A binder for this GNAT family N-acetyltransferase from Thiomicrorhabdus faces a chemically mixed site, where positively charged side chains lie among glycine-containing loops and nonpolar patches. Polar groups give up water when they are buried, so a binder must offer them new partners while also fitting the nonpolar surface. The structures here, like the effects of each mutation, are computed rather than measured.

Target sequence: MATIMNETVYQKAQTHDIHLLNHFLKQHHQASASRGDFNYIAKRDNTIVGCARLISIGSTNQMENSFWLRGVFVREENRRQGIASQLIEFMHQDLLQRQTMDGLSESTCFAFPLRHLNGFYEALGYEHCEIDSLPESLQQRYRQALNTGKNWLCMMKTID

Starting minibinder, 67 residues: MKYSLTEKELRKLEEQVRDIGYDNGLSEEEIEQSLADFREDLADYGVVISDDEESSAGELSELFFNI

Predicted structure:
């Protein structure tokens, strides 16, 4: 008899998902998600088990094609199952589809992982970048993190 | 702020570093580098290994595996 395995569903959060997402985040002592960000969720049995978000970076009047990847979180019970990497791959495919359907320029995602996550992000196609490659607001955040002793890497991926 | 982990908790976090590596196709050498980096960052954050009481494991897990 085949064992039925729980399937993980990856989706972009809709407006109606945000309250449930923020309840999940609060339960796990994570920062709240904003309706203004691109929020992504992983579900099992219609229950949120993980999330990530893209924060749009740029001036008020510029295109939304630069993003800060943040808030990658999978609850402890569902870790070590590839959910985080699959969620981020889904996020990348969603951005690619948006670019294609809307005729937009290539998006760029930036991340500031700790060193032990270097291999995780490299496997997802992220590359190291210099601070000068960052949008100005992210340059400020990166410098601030370093000044407070955080050992952040500076990484980016072009969605193509 | 001071952080502490028991030996058991440390090994659990190290296994999480390994599992992330294996799940993403890293070589054994790449995984050992990830572990070395993780241990160095624990030291930089002032983590003390103590078998007294668990006090920081949840906070450190959140700090190191959710960004």
């Amino acid at each position: 008899m085949a064992t039925i395995m729980n399937e993980t569903v990856y989706q972009k959060a809709q407006t109606h998902d945000i309250h449930l997402l923020n309840h999940f985040l609060k339960q796990h002592h994570q920062a709240s998600a904003s309706r203004g960000d691109f929020n992504y969720i992983a579900k099992r049995d219609n229950t949120i088990v993980g999330c990530a978000r893209l924060i749009s970076i740029g001036s008020t009047n510029q295109m939304e094609n630069s993003f800060w990847l943040r808030g990658v979180f999978v609850r402890e019970e569902n870790r070590r199952q590839g959910i985080a990497s699959q969620l981020i791959e889904f996020m990348h495919q969603d951005l690619l589809q948006r670019q294609t359907m809307d005729g937009l320029s290539e998006s760029t995602c930036f991340a500031f992982p700790l060193r032990h996550l270097n291999g995780f992000y490299e496997a997802l196609g992220y590359e190291h970048c210099e601070i000068d490659s960052l949008p100005e607001s992210l340059q400020q955040r990166y410098r601030q993190a370093l000044n407070t002793g955080k050992n952040w890497l500076c990484m980016m991926k072009t969605i193509d | 702020m001071k952080y502490s982990l028991t030996e058991k908790e440390l090994r659990k976090l190290e296994e999480q570093v390994r599992d992330i590596g294996y799940d993403n196709g890293l070589s054994e050498e790449e995984i050992e580098q990830s572990l070395a980096d993780f241990r160095e960052d624990l030291a930089d954050y002032g983590v003390v290994i103590s078998d007294d009481e668990e006090s920081s494991a949840g906070e450190l897990s959140e700090l190191f595996f959710n960004i």

Each candidate is compared with the baseline, the best design so far. The first baseline is the starting design, which has no reliable placement on the target.

## Candidate 1

The binder's Asn66, in its C-terminal tail, changes to Ile; it has no dependable contacts to begin with. From what the model says, this likely has no effect on binding. The placement remains uncertain, and the baseline stays.

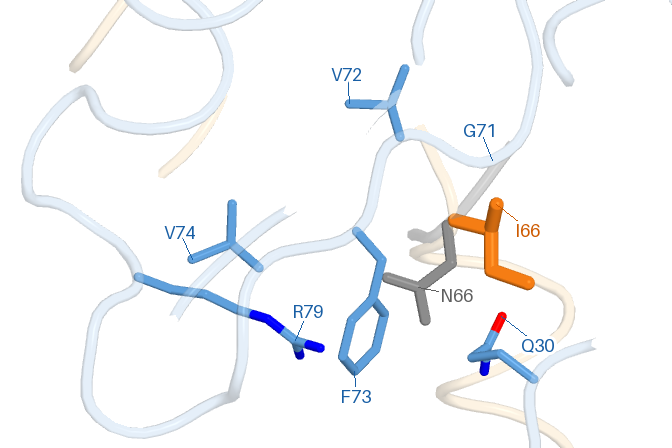
Asn66 to Ile near target Phe73 and Arg79, with the old side chain gray, the new one orange and target residues blue. In every panel, a dashed line is a polar contact in that particular model; a bond that most other predictions lack is treated as absent in the text.

## Candidate 2

Val17 to Tyr puts a large ring in the binder's first helix, where contacts are undefined. The variant is thought to be less able to bind the target and is dropped. Without a trustworthy complex, the cause is unclear.

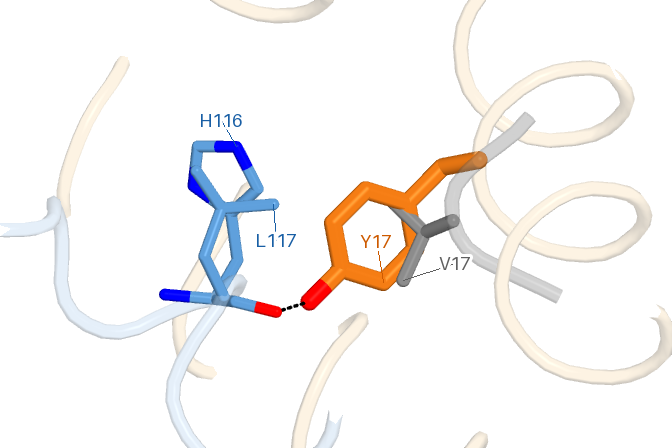
Val17 to Tyr, with target His116 and Leu117.

## Candidate 3

Glu15 to Gln removes a negative charge from the same helix, at a position with no established partner. In the model, this appears to leave binding unaffected. The binder still does not settle, and Glu15 stays.

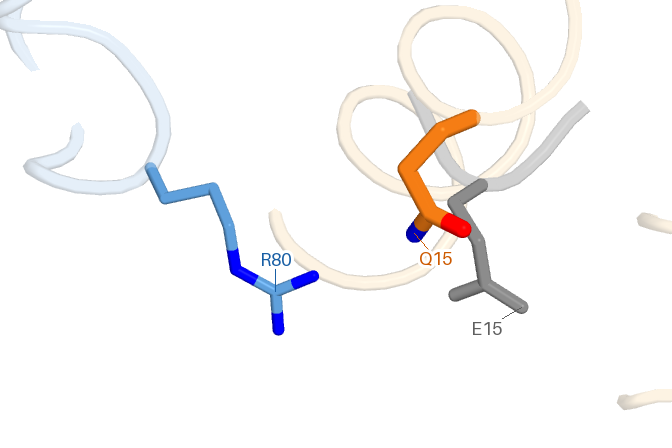
Glu15 to Gln, with target Arg80.

## Candidate 4

Glu7 to Arg, Asp41 to Phe and Glu62 to Ser each replace an acid with no known contacts, one in each binder helix. When they are introduced, the predicted complex is weaker, and they are discarded. Losing negative charge may not suit a basic site, though no reliable structure supports this.

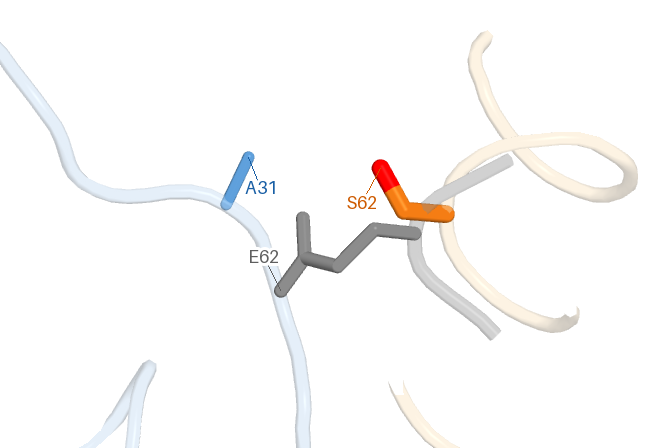
Glu62 to Ser near target Ala31, with the old binder overlaid on the new pose.

## Candidate 5

Asp19 to Pro, Tyr45 to Gln and Phe64 to Leu again alter all three helices, at positions without defined partners. With these in place, predicted binding falls, so none is kept. Proline tends to disrupt a helix, but its share of the loss cannot be separated out.

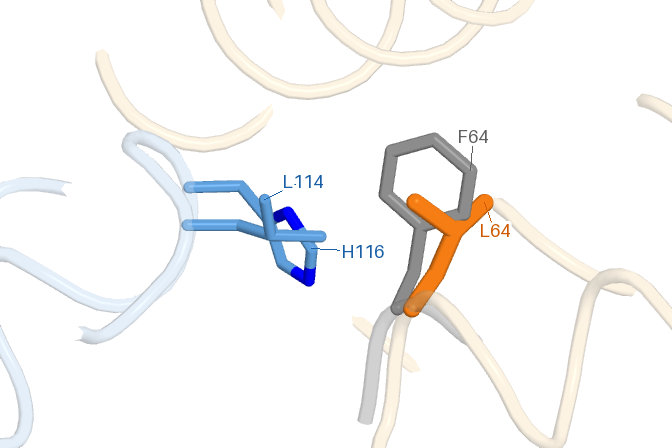
Phe64 to Leu, with target Leu114 and His116.

## Candidate 6

Phe64 to Met exchanges a ring in the third helix, still without firm contacts, for a flexible nonpolar chain. Bearing this substitution, the binder is expected to bind with unchanged strength. Its position stays unresolved, and Phe64 remains.

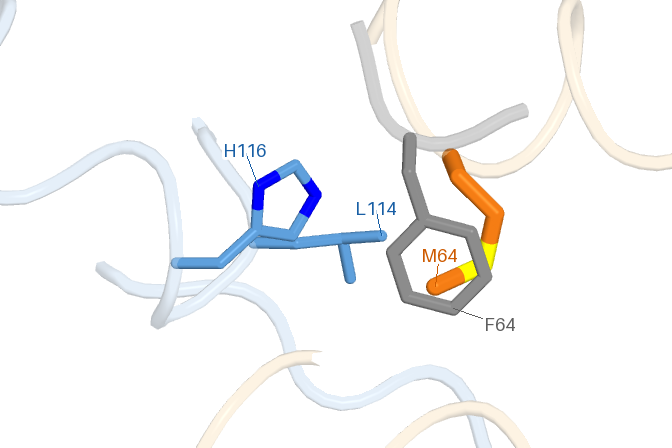
Phe64 to Met, with target Leu114 and His116.

## Candidate 7

Ser61 to Asp adds an acid to the third helix, where no contacts can be assigned. According to the model, this likely makes no difference to binding. The extra charge yields no reliable complex and is not retained.

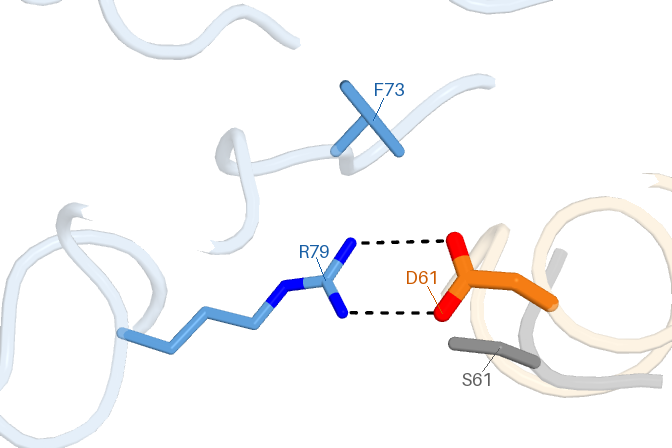
Ser61 to Asp, with target Phe73 and Arg79.

## Candidate 8

Ile67 to Pro changes the binder's terminal residue, which has no settled contacts. The variant is thought to be better able to bind the target, and it becomes the baseline.

A credible complex now emerges. Pro67 rests against target Pro113 and Trp152, and its backbone hydrogen-bonds to Arg70. Proline restricts backbone motion and fits well against aromatic rings, so it may help fix the tail in place.

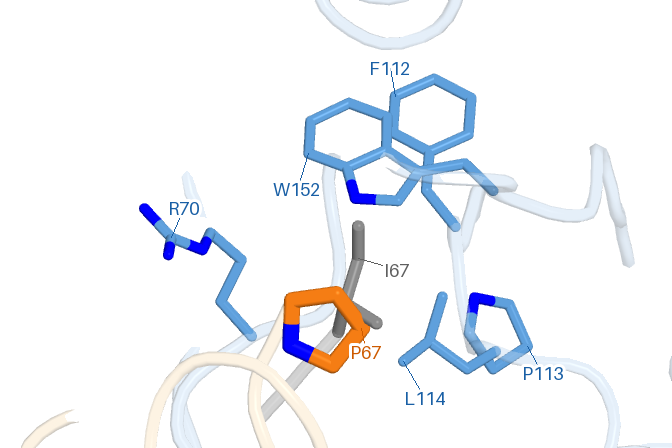
Ile67 to Pro near target Arg70, Pro113 and Trp152, with the old binder overlaid on the new pose.

## Candidate 9

Asn24 to Val alters a first-helix residue that hydrogen-bonds to target Ser85 and lies against Phe120 and Ala123. In the model, this appears to enhance binding greatly, and Val24 joins Pro67 in the baseline.

Valine loses the hydrogen bond but keeps both nonpolar contacts, probably sparing the cost of burying an amide. Next door, binder Asp23 leaves target Arg80, meets Gly82 and Ala84, and hydrogen-bonds to the Ile83 backbone. This reseating may also contribute, and the gain comes despite losing binder Asp37's salt bridge to Arg115 and Phe65's contact with Leu117.

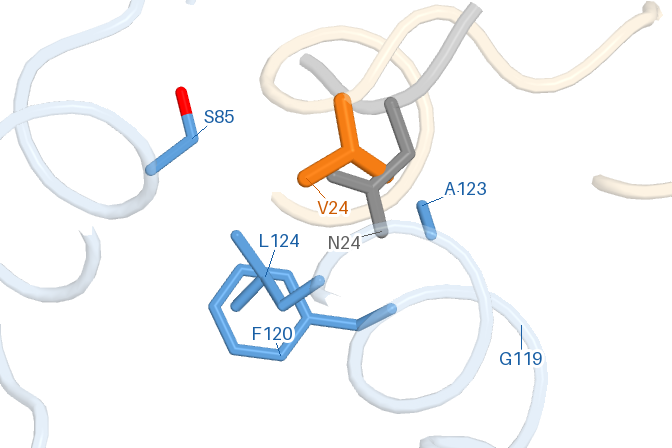
Asn24 to Val, with target Ser85, Phe120 and Ala123.

## Candidate 10

Asp41 to Phe replaces a second-helix acid that forms a salt bridge with target Arg115. When it is introduced, the predicted complex is much weaker, so Asp41 stays.

The ring reaches target Leu114 but cannot pair with a charge. Binder Asp44 also loses its bridge to Arg115, although Asp37 regains one. A nonpolar contact seems a poor substitute for an acid here.

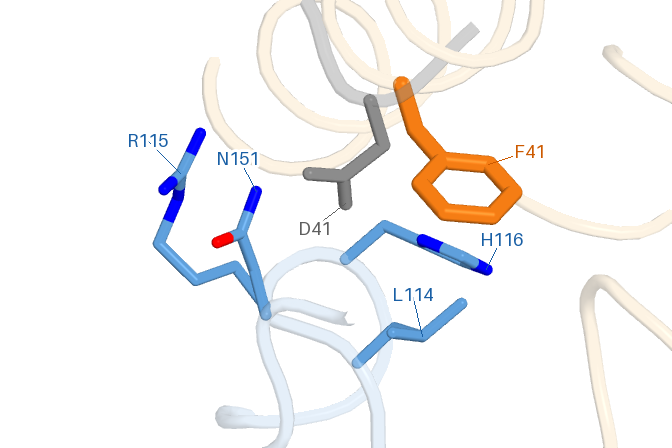
Asp41 to Phe, with target Leu114 and Arg115.

## Candidate 11

Asp41 to Phe returns with Glu59 to Arg and Phe64 to Leu. In the baseline, Asp41 pairs with target Arg115, Glu59 has no consistent partner, and Phe64 touches Leu114 and His116. With these mutations in place, predicted binding falls sharply, and all are dropped.

The Arg115 bridges from Asp41 and Asp44 vanish again, Arg59 finds no partner, and Leu64 keeps only a backbone hydrogen bond to His116. Since Phe41 alone causes a large predicted loss, it could well account for this one.

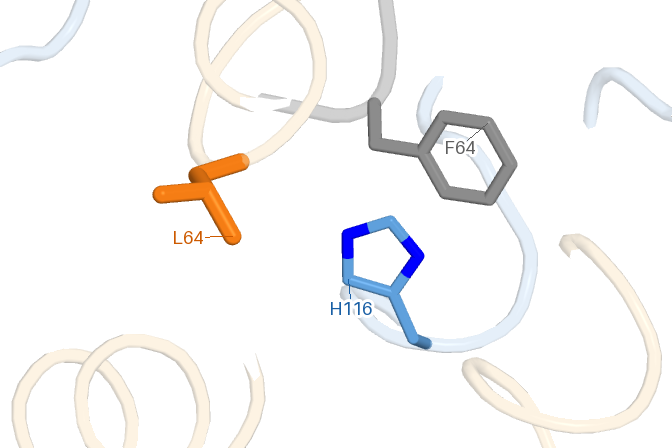
Phe64 to Leu near target His116, with the old binder overlaid on the new pose.

## Candidate 12

The mutations are Gln16 to Arg, Ile20 to Leu and Phe38 to Leu. Gln16 touches target Arg79, Ile20 touches Leu117 and Phe120, and Phe38 touches His116. Bearing these substitutions, the binder is predicted to bind more strongly, and all three enter the baseline.

Arg16 lies against target Phe73, though close to the like charge of Arg79. Leu20 keeps Phe120, and Leu38 keeps His116. Meanwhile, binder Val17 reaches His116, Val24 reaches Leu124, and Asp41 hydrogen-bonds to the Arg115 backbone. The helices may be sitting more snugly, but no single mutation can be credited.

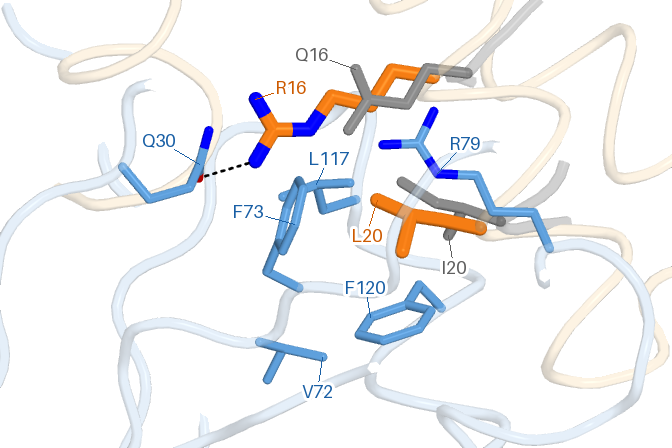
Gln16 to Arg and Ile20 to Leu, with target Phe73, Arg79, Leu117 and Phe120.

## Candidate 13

Tyr22 to Asp and Asp23 to Tyr come with Ser34 to Asn. Tyr22 leans on target Arg80, Asp23 hydrogen-bonds to the backbone of Arg80, Gln81, Gly82 and Ala84, and Ser34 grazes His116. From what the model says, the set likely diminishes binding greatly, and it is discarded.

Asp22 has no steady partner, Tyr23 touches the loop but hydrogen-bonds only to Arg80, and Asn34 remains peripheral. Backbone NH groups where a loop enters a helix make a good nest for a carboxylate, so losing Asp23 is a plausible, though unisolated, cause.

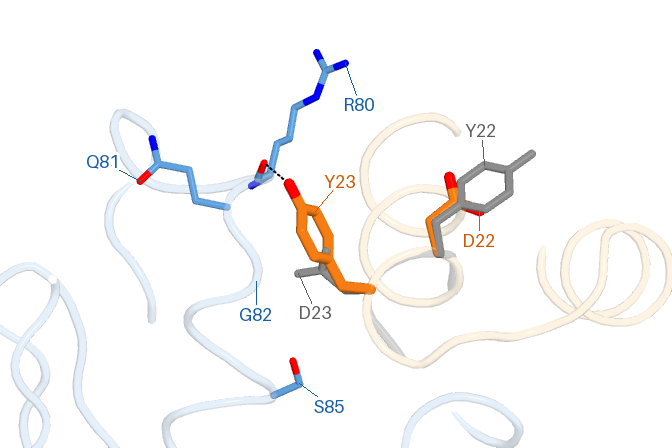
Asp23 to Tyr and Tyr22 to Asp near target Arg80, Gln81 and Gly82, with the old binder overlaid on the new pose.

## Candidate 14

The mutations are Asp23 to Phe, Asp41 to Ala and Phe65 to Trp. Asp23 holds the backbone around target Gly82, Asp41 bonds to Arg115 and His116, and Phe65 contacts His116 and Leu117. The variant is thought to be far less able to bind, and the baseline stands.

The binder no longer has a reliable placement. Removing two polar anchors probably matters, although the bulkier Trp65 may contribute too.

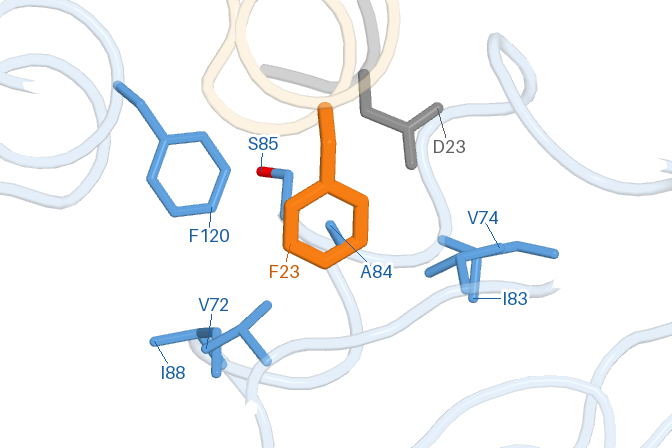
Asp23 to Phe near target Ile83, Ala84 and Ser85, with the variant overlaid on the earlier pose.

## Candidate 15

Glu7 to Arg reverses a charge at a binder position with no lasting target contact. In the model, this appears to leave binding unaffected. Arg7 likewise has no partner, which probably explains the indifference, and Glu7 stays.

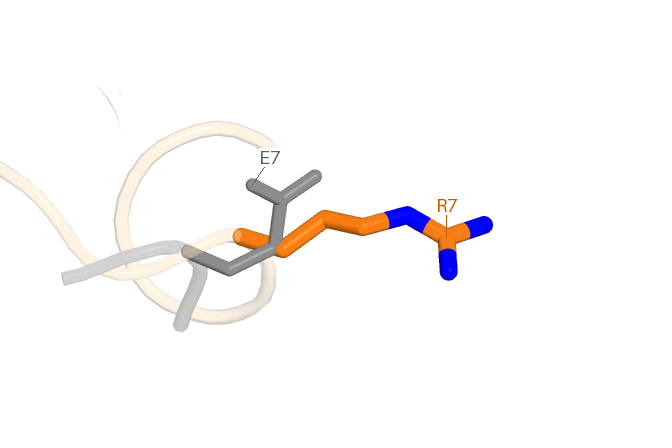
Glu7 to Arg, with no target residue close enough to be drawn.

## Candidate 16

Phe65 to Tyr adds a hydroxyl to the ring that lies against target His116 and Leu117. When it is introduced, the predicted complex is weaker, so Phe65 stays.

Tyr65 loses those contacts and only brushes target Gln30, Val72, Phe73 and Arg79, while binder Tyr45 loses its hydrogen bond to the Lys150 backbone. The hydroxyl may be too polar or too long for the original spot.

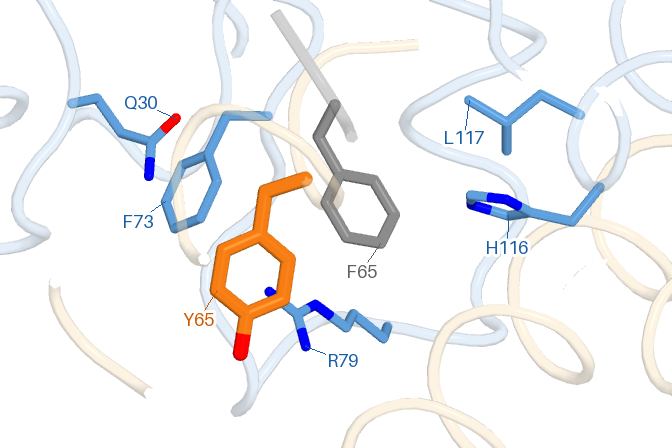
Phe65 to Tyr, with target Phe73, Arg79, His116 and Leu117.

## Candidate 17

Phe64 to Leu now comes alone, replacing the ring that touches target Leu114 and His116. With it in place, predicted binding stays level, and the baseline is unchanged.

Leu64 loses Leu114, and binder Tyr45 loses Lys150, but the His116 contact and backbone hydrogen bond survive. The ring therefore seems dispensable.

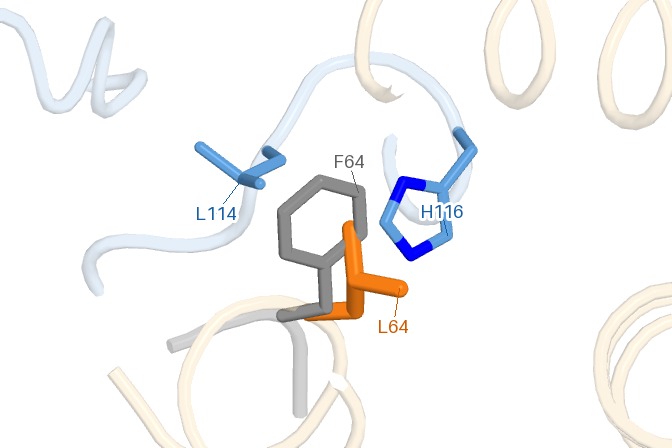
Phe64 to Leu, with target Leu114 and His116.

## Candidate 18

Leu63 to Ile reshapes a third-helix side chain that only skims target Leu114. Bearing this substitution, the binder is expected to bind with unchanged strength, and Leu63 stays. Ile63 makes the same marginal contact, so there is probably little to gain or lose.

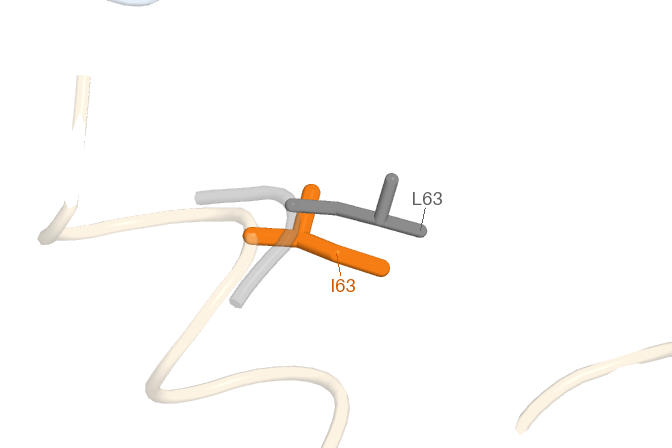
Leu63 to Ile, with no target residue close enough to be drawn.

## What the target asks of a binder

The best design is candidate 12, carrying Gln16 to Arg, Ile20 to Leu, Asn24 to Val, Phe38 to Leu and Ile67 to Pro. It has a confidently modeled interface and is predicted to bind far better than the start.

Final sequence: MKYSLTEKELRKLEERVRDLGYDVGLSEEEIEQSLADLREDLADYGVVISDDEESSAGELSELFFNP

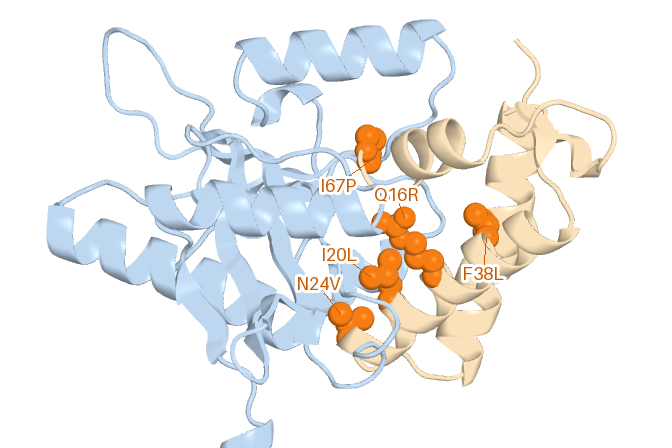
The final complex, with the target pale blue, the binder pale orange and the mutated side chains as orange spheres.

The predictions favor two acidic anchors on the binder: Asp23 against the target backbone from Arg80 to Ala84, and Asp41 against Arg115 and His116. Binder Glu40 and Asp44 also pair with Arg115, Glu15 with Arg80, and Asp19 with Arg79 and Arg80.

Around these, the predictions favor nonpolar side chains: binder Val24 and Leu20 on target Phe120, Leu38 on His116, and Phe65 on His116 and Leu117. Pro67 suits the tail, beside target Trp152 and Arg70. Binder positions 7, 63 and 64 tolerate the replacements tried singly.

The predictions argue against a ring in place of Asp41, a polar amide at 24 and a hydroxyl on Phe65. They also discourage replacing Asp23 with an aromatic residue, although that evidence comes only from combined mutations.